User: The target is an ArnR1-like winged helix-turn-helix domain-containing protein from Nitrososphaerota.

Target sequence: MRQEKRHKLQLFYEILCAIEDDAAHNEVARPTHVQHSTRLSYDKMMNHFSELEEKGMIHRVSGLVAITAKGRKFVEQYDELTRLIESAGL

Starting minibinder: MSREELIARAKRGGVKSIRVRLEKEDGTVAELTYAKGELTASENVSRQLLALMRLFAEFFDDAPEDIVEFFYMIMEGVSKRGSIEVN

Computed backbone of the complex, before any changes:
Amino acid sequence: MRQEKRHKLQLFYEILCAIEDDAAHNEVARPTHVQHSTRLSYDKMMNHFSELEEKGMIHRVSGLVAITAKGRKFVEQYDELTRLIESAGL
Amino acid sequence: MSREELIARAKRGGVKSIRVRLEKEDGTVAELTYAKGELTASENVSRQLLALMRLFAEFFDDAPEDIVEFFYMIMEGVSKRGSIEVN
Repeated sequence: MRQEKRHKLQLFYEILCAIEDDAAHNEVARPTHVQHSTRLSYDKMMNHFSELEEKGMIHRVSGLVAITAKGRKFVEQYDELTRLIESAGL
Repeated sequence: MSREELIARAKRGGVKSIRVRLEKEDGTVAELTYAKGELTASENVSRQLLALMRLFAEFFDDAPEDIVEFFYMIMEGVSKRGSIEVN
């Protein structure tokens, strides 16, 4: 079982992906589902939500969370980054 | 110096540059350097890849410890042989 910390960008990516997956039809996600998907403590997850919200990647709606267009762009760019790194052998 | 020690060094401030050196299996070496708010790369790093890396570097608001973390992510995702230098 891996106990090592994930890189900050990887954590943000995983959180945003979890939000996107849970919000597929209703545009909002439940924090408890995001917490389980990312294996974060509640306090750590909420701290990351605050940073992501400050950066404009999510916003909170009545105890739920929604990804923004900027957050979706981050996910797309992260996917492209990993794809280019893998294909270039760099 | 360990990842934790390099992160601590970066947090202490006075950082002039952060460099990652990646050695590929074919013996070629790629380098990325973050200095004075700019990310530059050796010629064997594509312009497209460098442009994406620049977008992610801006996310960190010039926090040098986050650039070190970013370079570890790149190094671990591309190569098992590499080094990071904080000056």

All structures and binding outcomes here are computed predictions, with no measurements behind them.

The first trial makes F59I and Y72F in the binder. F59 lies against target F12, K55, M57 and F74, with a backbone hydrogen bond to K55, while Y72 grazes target H7. Is binding better after these changes, or not?

Reply: Not better; it is predicted to be about the same. I59 keeps only target M57 and F74, and F72 has no lasting contact, so the lost interactions seem dispensable here. The starting design remains the template, the best design so far, on which each trial builds.

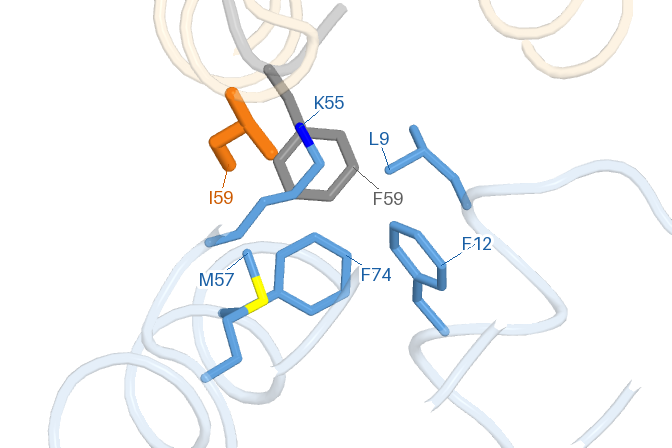
F59I, with the old side chain gray, the new one orange, and target L9, F12, K55, M57 and F74 blue. Here and below, any dashes link polar atoms that lie close in one sampled model; the description keeps to bonds found in a majority of the models.

User: Would Y72L, replacing the tyrosine that grazes target H7, be expected to raise or lower binding relative to the template?

Reply: Neither; it would likely leave binding unchanged. Leucine brushes H7 just as lightly, suggesting that the aromatic ring adds little. The template stays.

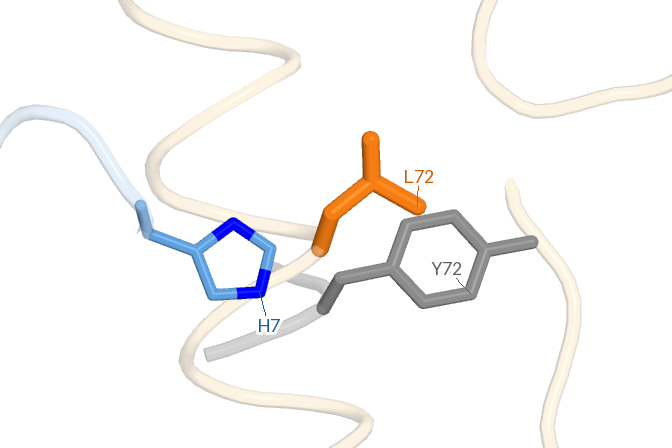
Y72L beside target H7.

User: A30V changes a strand residue with no stable target contact, and F59W enlarges the ring against target F12, K55, M57 and F74. Does the pair impair binding?

Reply: No; predicted binding is left intact, though no better, so neither change is kept. V30 reaches target L90, while W59 trades target F12 for L9 and loses the backbone hydrogen bond. Binder K24 gains a hydrogen bond to the backbone of target A88, and binder M73 leaves target L9. The gains and losses may cancel.

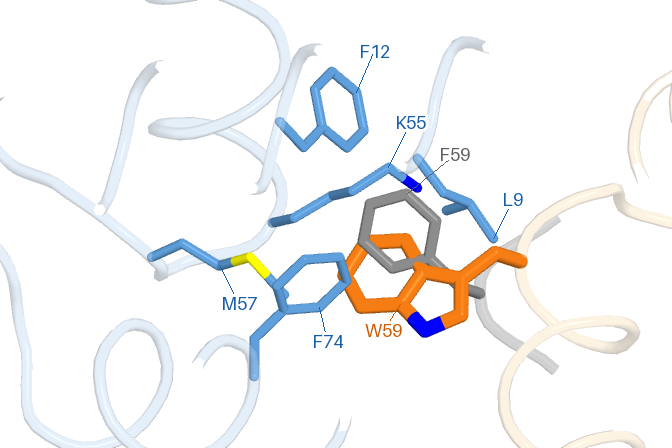
F59W among target L9, F12, K55, M57 and F74.

User: Q48, in the binder's second helix, rests against target L84. Is the Q48V variant predicted to be the better binder?

Reply: No, predicted worse, so Q48 stays. No reliable bound arrangement emerges, leaving valine's contacts unknown. Its short, beta-branched side chain may suit this helix less well than glutamine does.

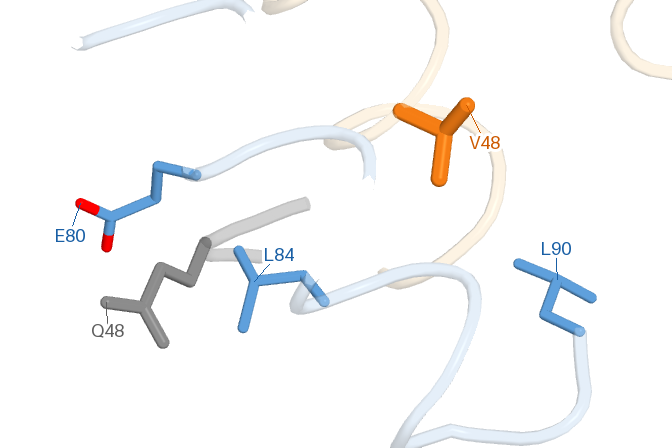
Q48V, laid onto the earlier design's pose, with target E80, L84 and L90.

User: Next come F60V and G77I. F60 contacts target L9, and G77, in the third helix, only skims target I85. Is binding better afterward, or not?

Reply: Better, yes, in the prediction, and both changes enter the template. V60 only brushes target H7 and L9, but I77 settles against target T82 and I85. The binder shifts, bringing its M53 onto target I85, its L55 onto target Q77 and its E25 into a backbone hydrogen bond with target G89. Binder D66 loses its salt bridge to target K8, and M73 leaves target Y78. Isoleucine plausibly supplies hydrophobic surface and helix stability that glycine lacks, but neither change is tested alone.

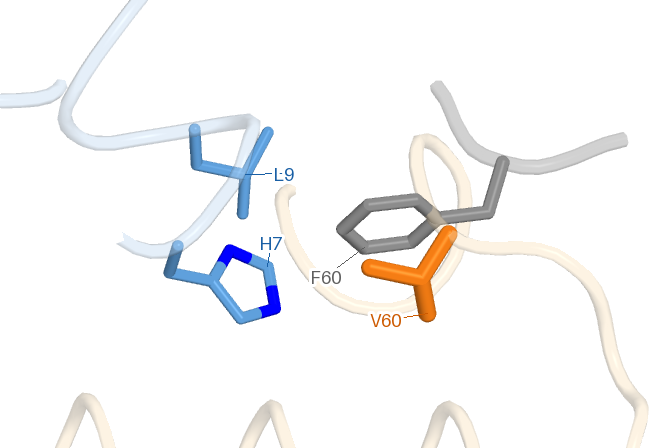
F60V near target H7 and L9.

User: Binder L22, in the first strand, leans on target L90, which the loop residue S79 just reaches. Would L22F with S79I be expected to raise or lower binding?

Reply: Lower it, most likely, so both are dropped. F22 still meets L90, while I79 has no persistent contact. Binder F59 gains target K70, but the E25 bond to target G89 and the M53 contact with target I85 disappear. The added bulk may disturb the fit around the target's tail.

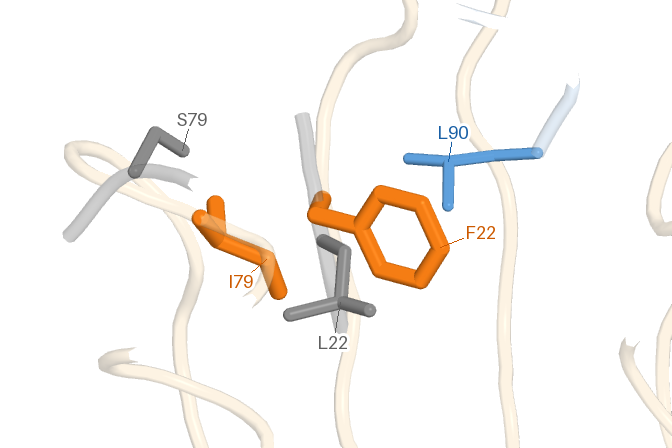
L22F and S79I near target L90, with the old binder laid onto the new pose.

User: Binder L55 touches target Q77, and F56 sits among target L9, F74, Q77, Y78 and L81. Does L55R with F56R impair binding?

Reply: Yes, predicted binding is severely impaired, and the binder cannot be placed with confidence. Burying a charge in the largely hydrophobic site of F56 is a likely cause, though R55 may contribute. The template stands.

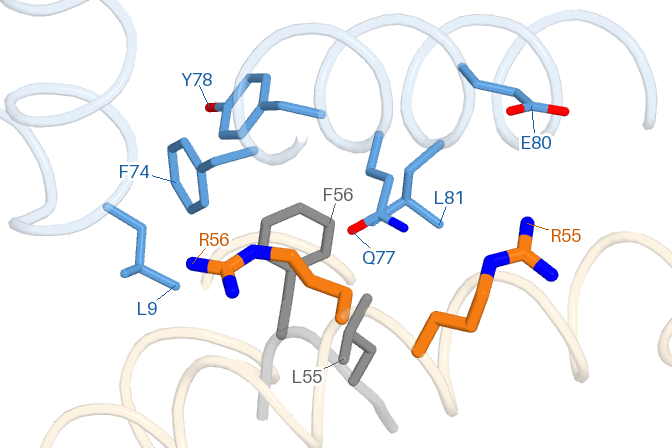
F56R and L55R with target L9, F74, Q77, Y78, E80 and L81.

User: In the template, A30 grazes target L90, L55 meets target Q77, and V60 brushes target H7 and L9. Is the variant with A30V, L55E and V60F predicted to be the better binder?

Reply: Yes, predicted better, and it becomes the template. V30 presses against target L90, E55 hydrogen-bonds to Q77, and the restored F60 regains L9. As the pose shifts, binder L49 and M53 also reach target L90, and F59 reaches target K70. Binder E25 lets go of target G89, and Q48 loses a hydrogen bond to target E80. Fuller covering of the two leucines and a polar partner for Q77 could all help, but their shares cannot be separated.

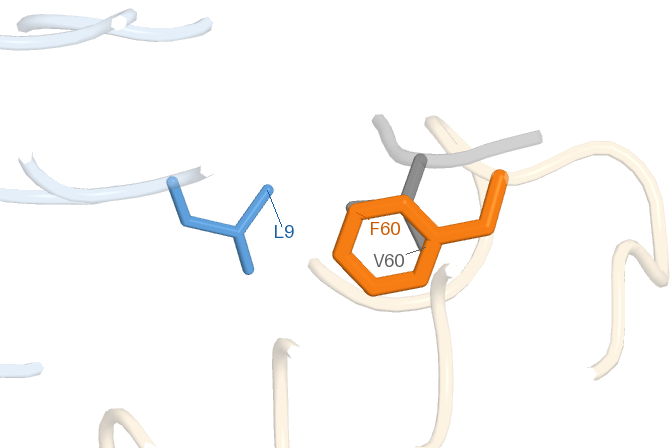
V60F beside target L9, with the old binder laid onto the new pose.

User: Binder L49 nestles against target L84, I85 and L90, while E76 lightly touches target H7 and Q10. Is binding better after L49Y and E76R, or not?

Reply: It is predicted to be worse, and neither is kept. Y49 holds target L84 and L90 and adds A88 and G89, but loses I85. R76 only skims target K5 and H7. Target L81 exchanges binder L52 and M73 for M53. Tyrosine may fit less neatly than leucine, or arginine may be unwelcome near the positive K5.

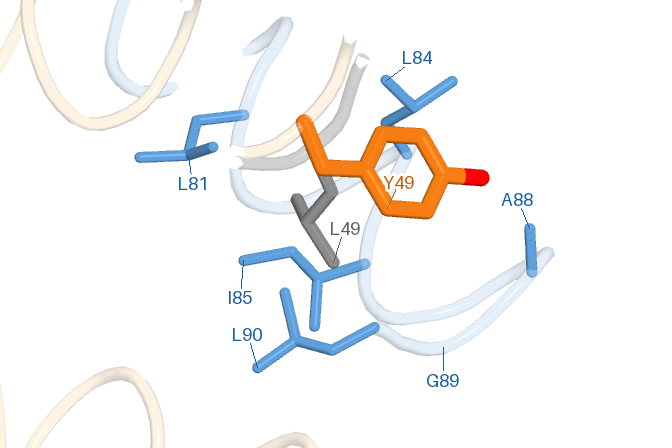
L49Y among target L81, L84, I85, A88, G89 and L90.

User: Binder L22 now just brushes target L90. In the second helix, L52 lies against target E80, L81 and L84, and F56 against target F74, Q77, Y78 and L81. Would L22M, L52G and F56P together be expected to raise or lower binding?

Reply: Lower it sharply, most likely, and none is kept. No trustworthy pose emerges. Glycine and proline remove hydrophobic bulk and both tend to destabilize helices, which probably explains the drop, though no single change can be blamed.

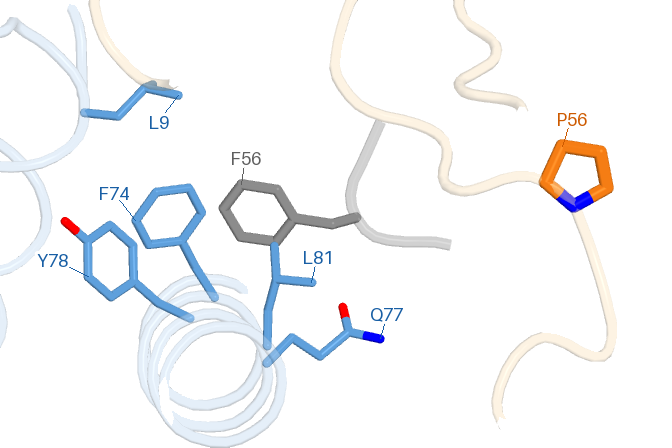
F56P, laid onto the earlier design's pose, with target L9, F74, Q77, Y78 and L81.

User: Does Q48E, at the glutamine resting on target L84, impair binding?

Reply: No; predicted binding is about the same, and the template keeps Q48. Glutamate has nearly the same shape and preserves the L84 contact. Taken with Q48V, this suggests that shape or helix preference matters more here than charge.

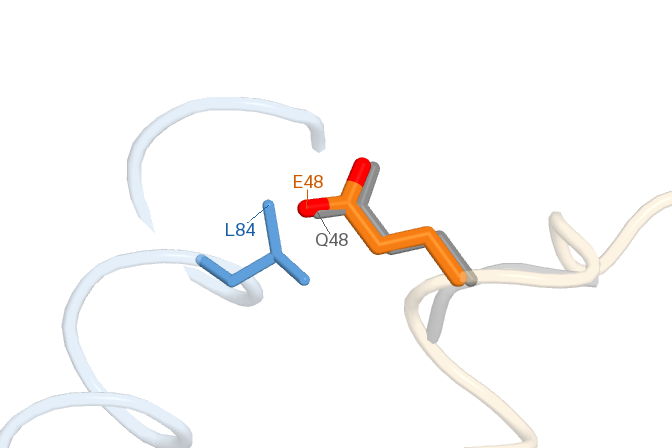
Q48E beside target L84.

User: F70, in the binder's third helix, contacts target L9 and L81. Is the F70K variant predicted to be the better binder?

Reply: No, predicted far worse, with no dependable pose from which to read contacts. A charged lysine is probably a poor substitute for a nonpolar ring against two leucines. F70 stays.

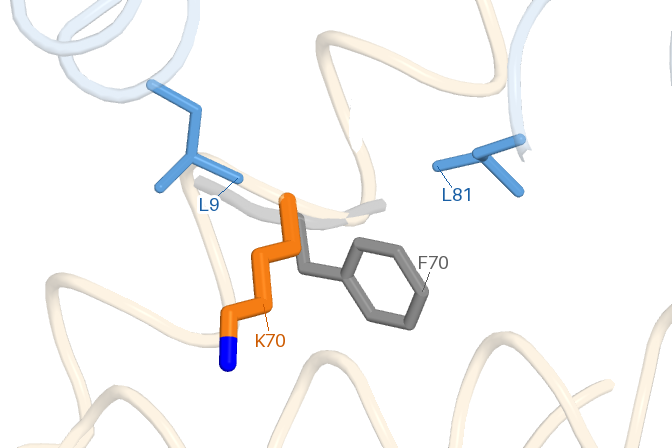
F70K with target L9 and L81.

User: P64, early in that helix, has no regular contact with the target. Is binding better after P64K, or not?

Reply: Better, yes, as modelled, and K64 joins the template. Lysine makes no steady contact either, and binder L52 and M73 both come off target L81. The contacts do not explain this gain.

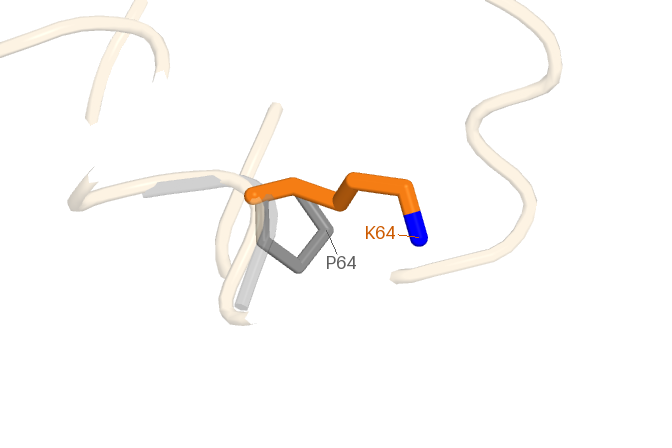
P64K, with no target residue close enough to be drawn.

User: I7, in the binder's first helix, also lacks a stable target contact. Would I7L be expected to raise or lower binding?

Reply: Neither; the prediction is essentially unchanged. Leucine is similarly hydrophobic and likewise stays off the target, which probably makes the swap neutral. It is not carried forward.

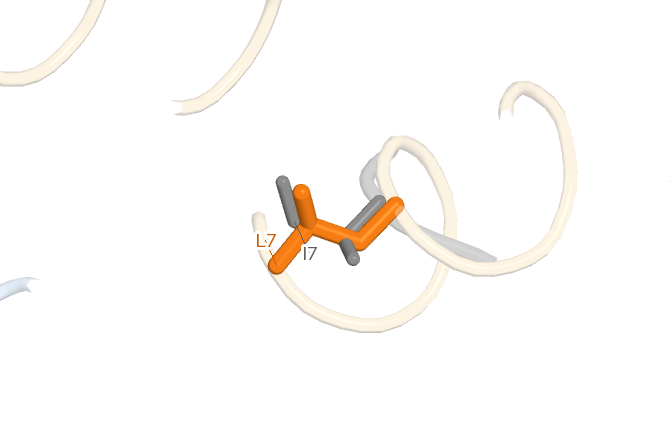
I7L, with no target residue near enough to show.

User: In the current template, Y72 lies against target H7. Does Y72L impair binding in this setting?

Reply: No; binding is predicted to stay much the same. L72 only grazes H7, and binder R3 stops packing against it too, so close packing on this histidine appears to matter little. The template keeps Y72.

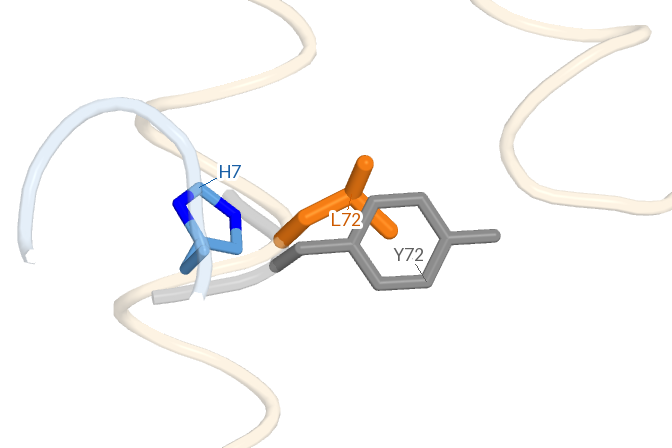
Y72L next to target H7.

User: Binder V30 and V78 both touch target L90. Is the variant with V30I and V78F predicted to be the better binder?

Reply: No, predicted worse, and both valines stay. I30 keeps L90, and F78 spreads over target I85, G89 and L90, but binder L49 loses I85. The larger side chains may crowd out an existing contact, so touching more residues need not mean a better fit.

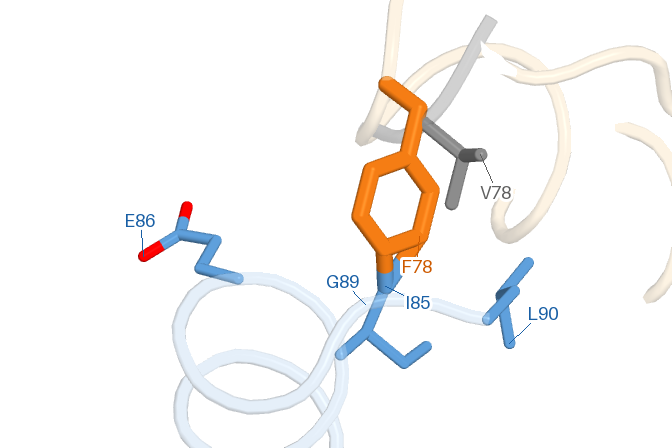
V78F with target I85, E86, G89 and L90.

User: Binder L49 contacts target L84, I85 and L90, and F56 contacts target F74, Q77, Y78 and L81. Is binding better after L49W and F56V, or not?

Reply: It is predicted to be far worse, and the template is unchanged. W49 keeps its partners and adds target L81, whereas V56 retains only Q77 and L81. Binder E69 also leaves target L9. Losing the aromatic partners F74 and Y78 is a plausible cause, although the bulky tryptophan could share responsibility.

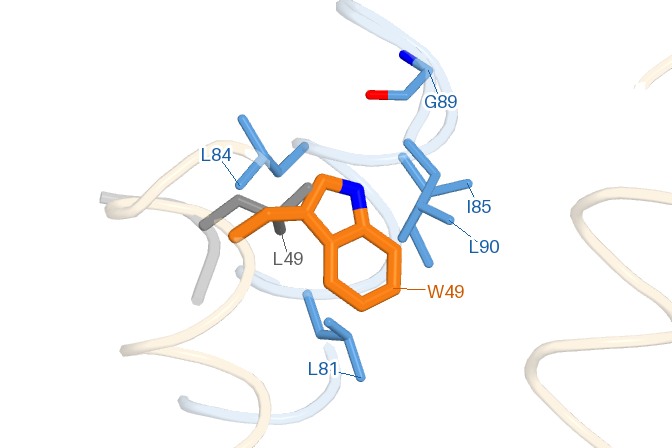
L49W among target L81, L84, I85, G89 and L90.

User: F56N alone replaces that same ring against target F74, Q77, Y78 and L81. Would it be expected to raise or lower binding?

Reply: Lower it greatly, by the prediction, so F56 stays. Like valine, asparagine keeps target Q77 and L81 but loses F74 and Y78, and binder E69 again leaves target L9. This isolates position 56 and suggests that it needs a large nonpolar ring to reach the target's aromatic residues.

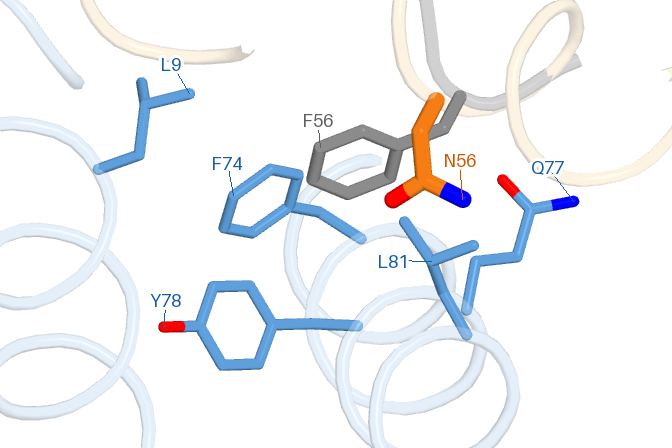
F56N with target L9, F74, Q77, Y78 and L81.

User: Binder D66 now forms salt bridges with target K8 and K55, close to the like-charged target E51. Does D66E impair binding?

Reply: No; predicted binding stays about as it is. E66 keeps both salt bridges, suggesting that the flexible lysines accommodate either length of acid. The template retains D66.

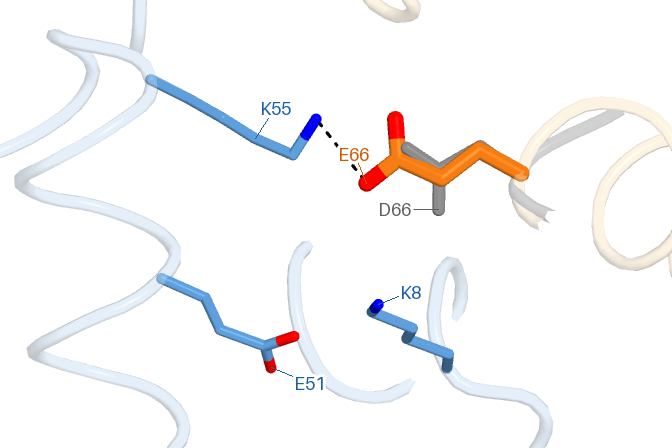
D66E with target K8, E51 and K55.

User: Which design comes out best overall?

Reply: It is the template carrying A30V, L55E, P64K and G77I. It is predicted to bind far better than the starting design, and its interface is modelled with confidence.

Final sequence: MSREELIARAKRGGVKSIRVRLEKEDGTVVELTYAKGELTASENVSRQLLALMREFAEFFDDAKEDIVEFFYMIMEIVSKRGSIEVN

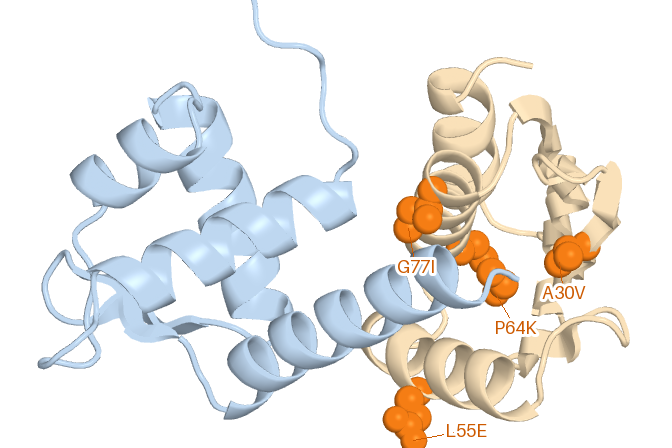
The final complex, with the target pale blue, the binder pale orange and the side chains that differ from the start as orange spheres.

User: What does this target want from a binder?

Reply: The predictions favor large nonpolar side chains at the center: binder F56 against target F74, Y78 and L81, and binder F70 against target L9 and L81. Single changes support both. Around target L84, I85 and L90, they favor moderately sized hydrophobic residues, including binder V30, L49, I77 and V78, though that evidence comes from combined changes.

The favored design also pairs binder E55 with target Q77, and an acid at binder position 66 with target K8 and K55. Binder position 48 accepts glutamine or glutamate but fares worse with valine, while positions 7, 59 and 72 tolerate the hydrophobic swaps tried. Lysine is favored over proline at 64 for reasons the contacts do not reveal.

The predictions argue against small or polar residues at binder position 56, lysine at 70, helix-breaking residues in the second helix, and bulky aromatics crowded around target L90.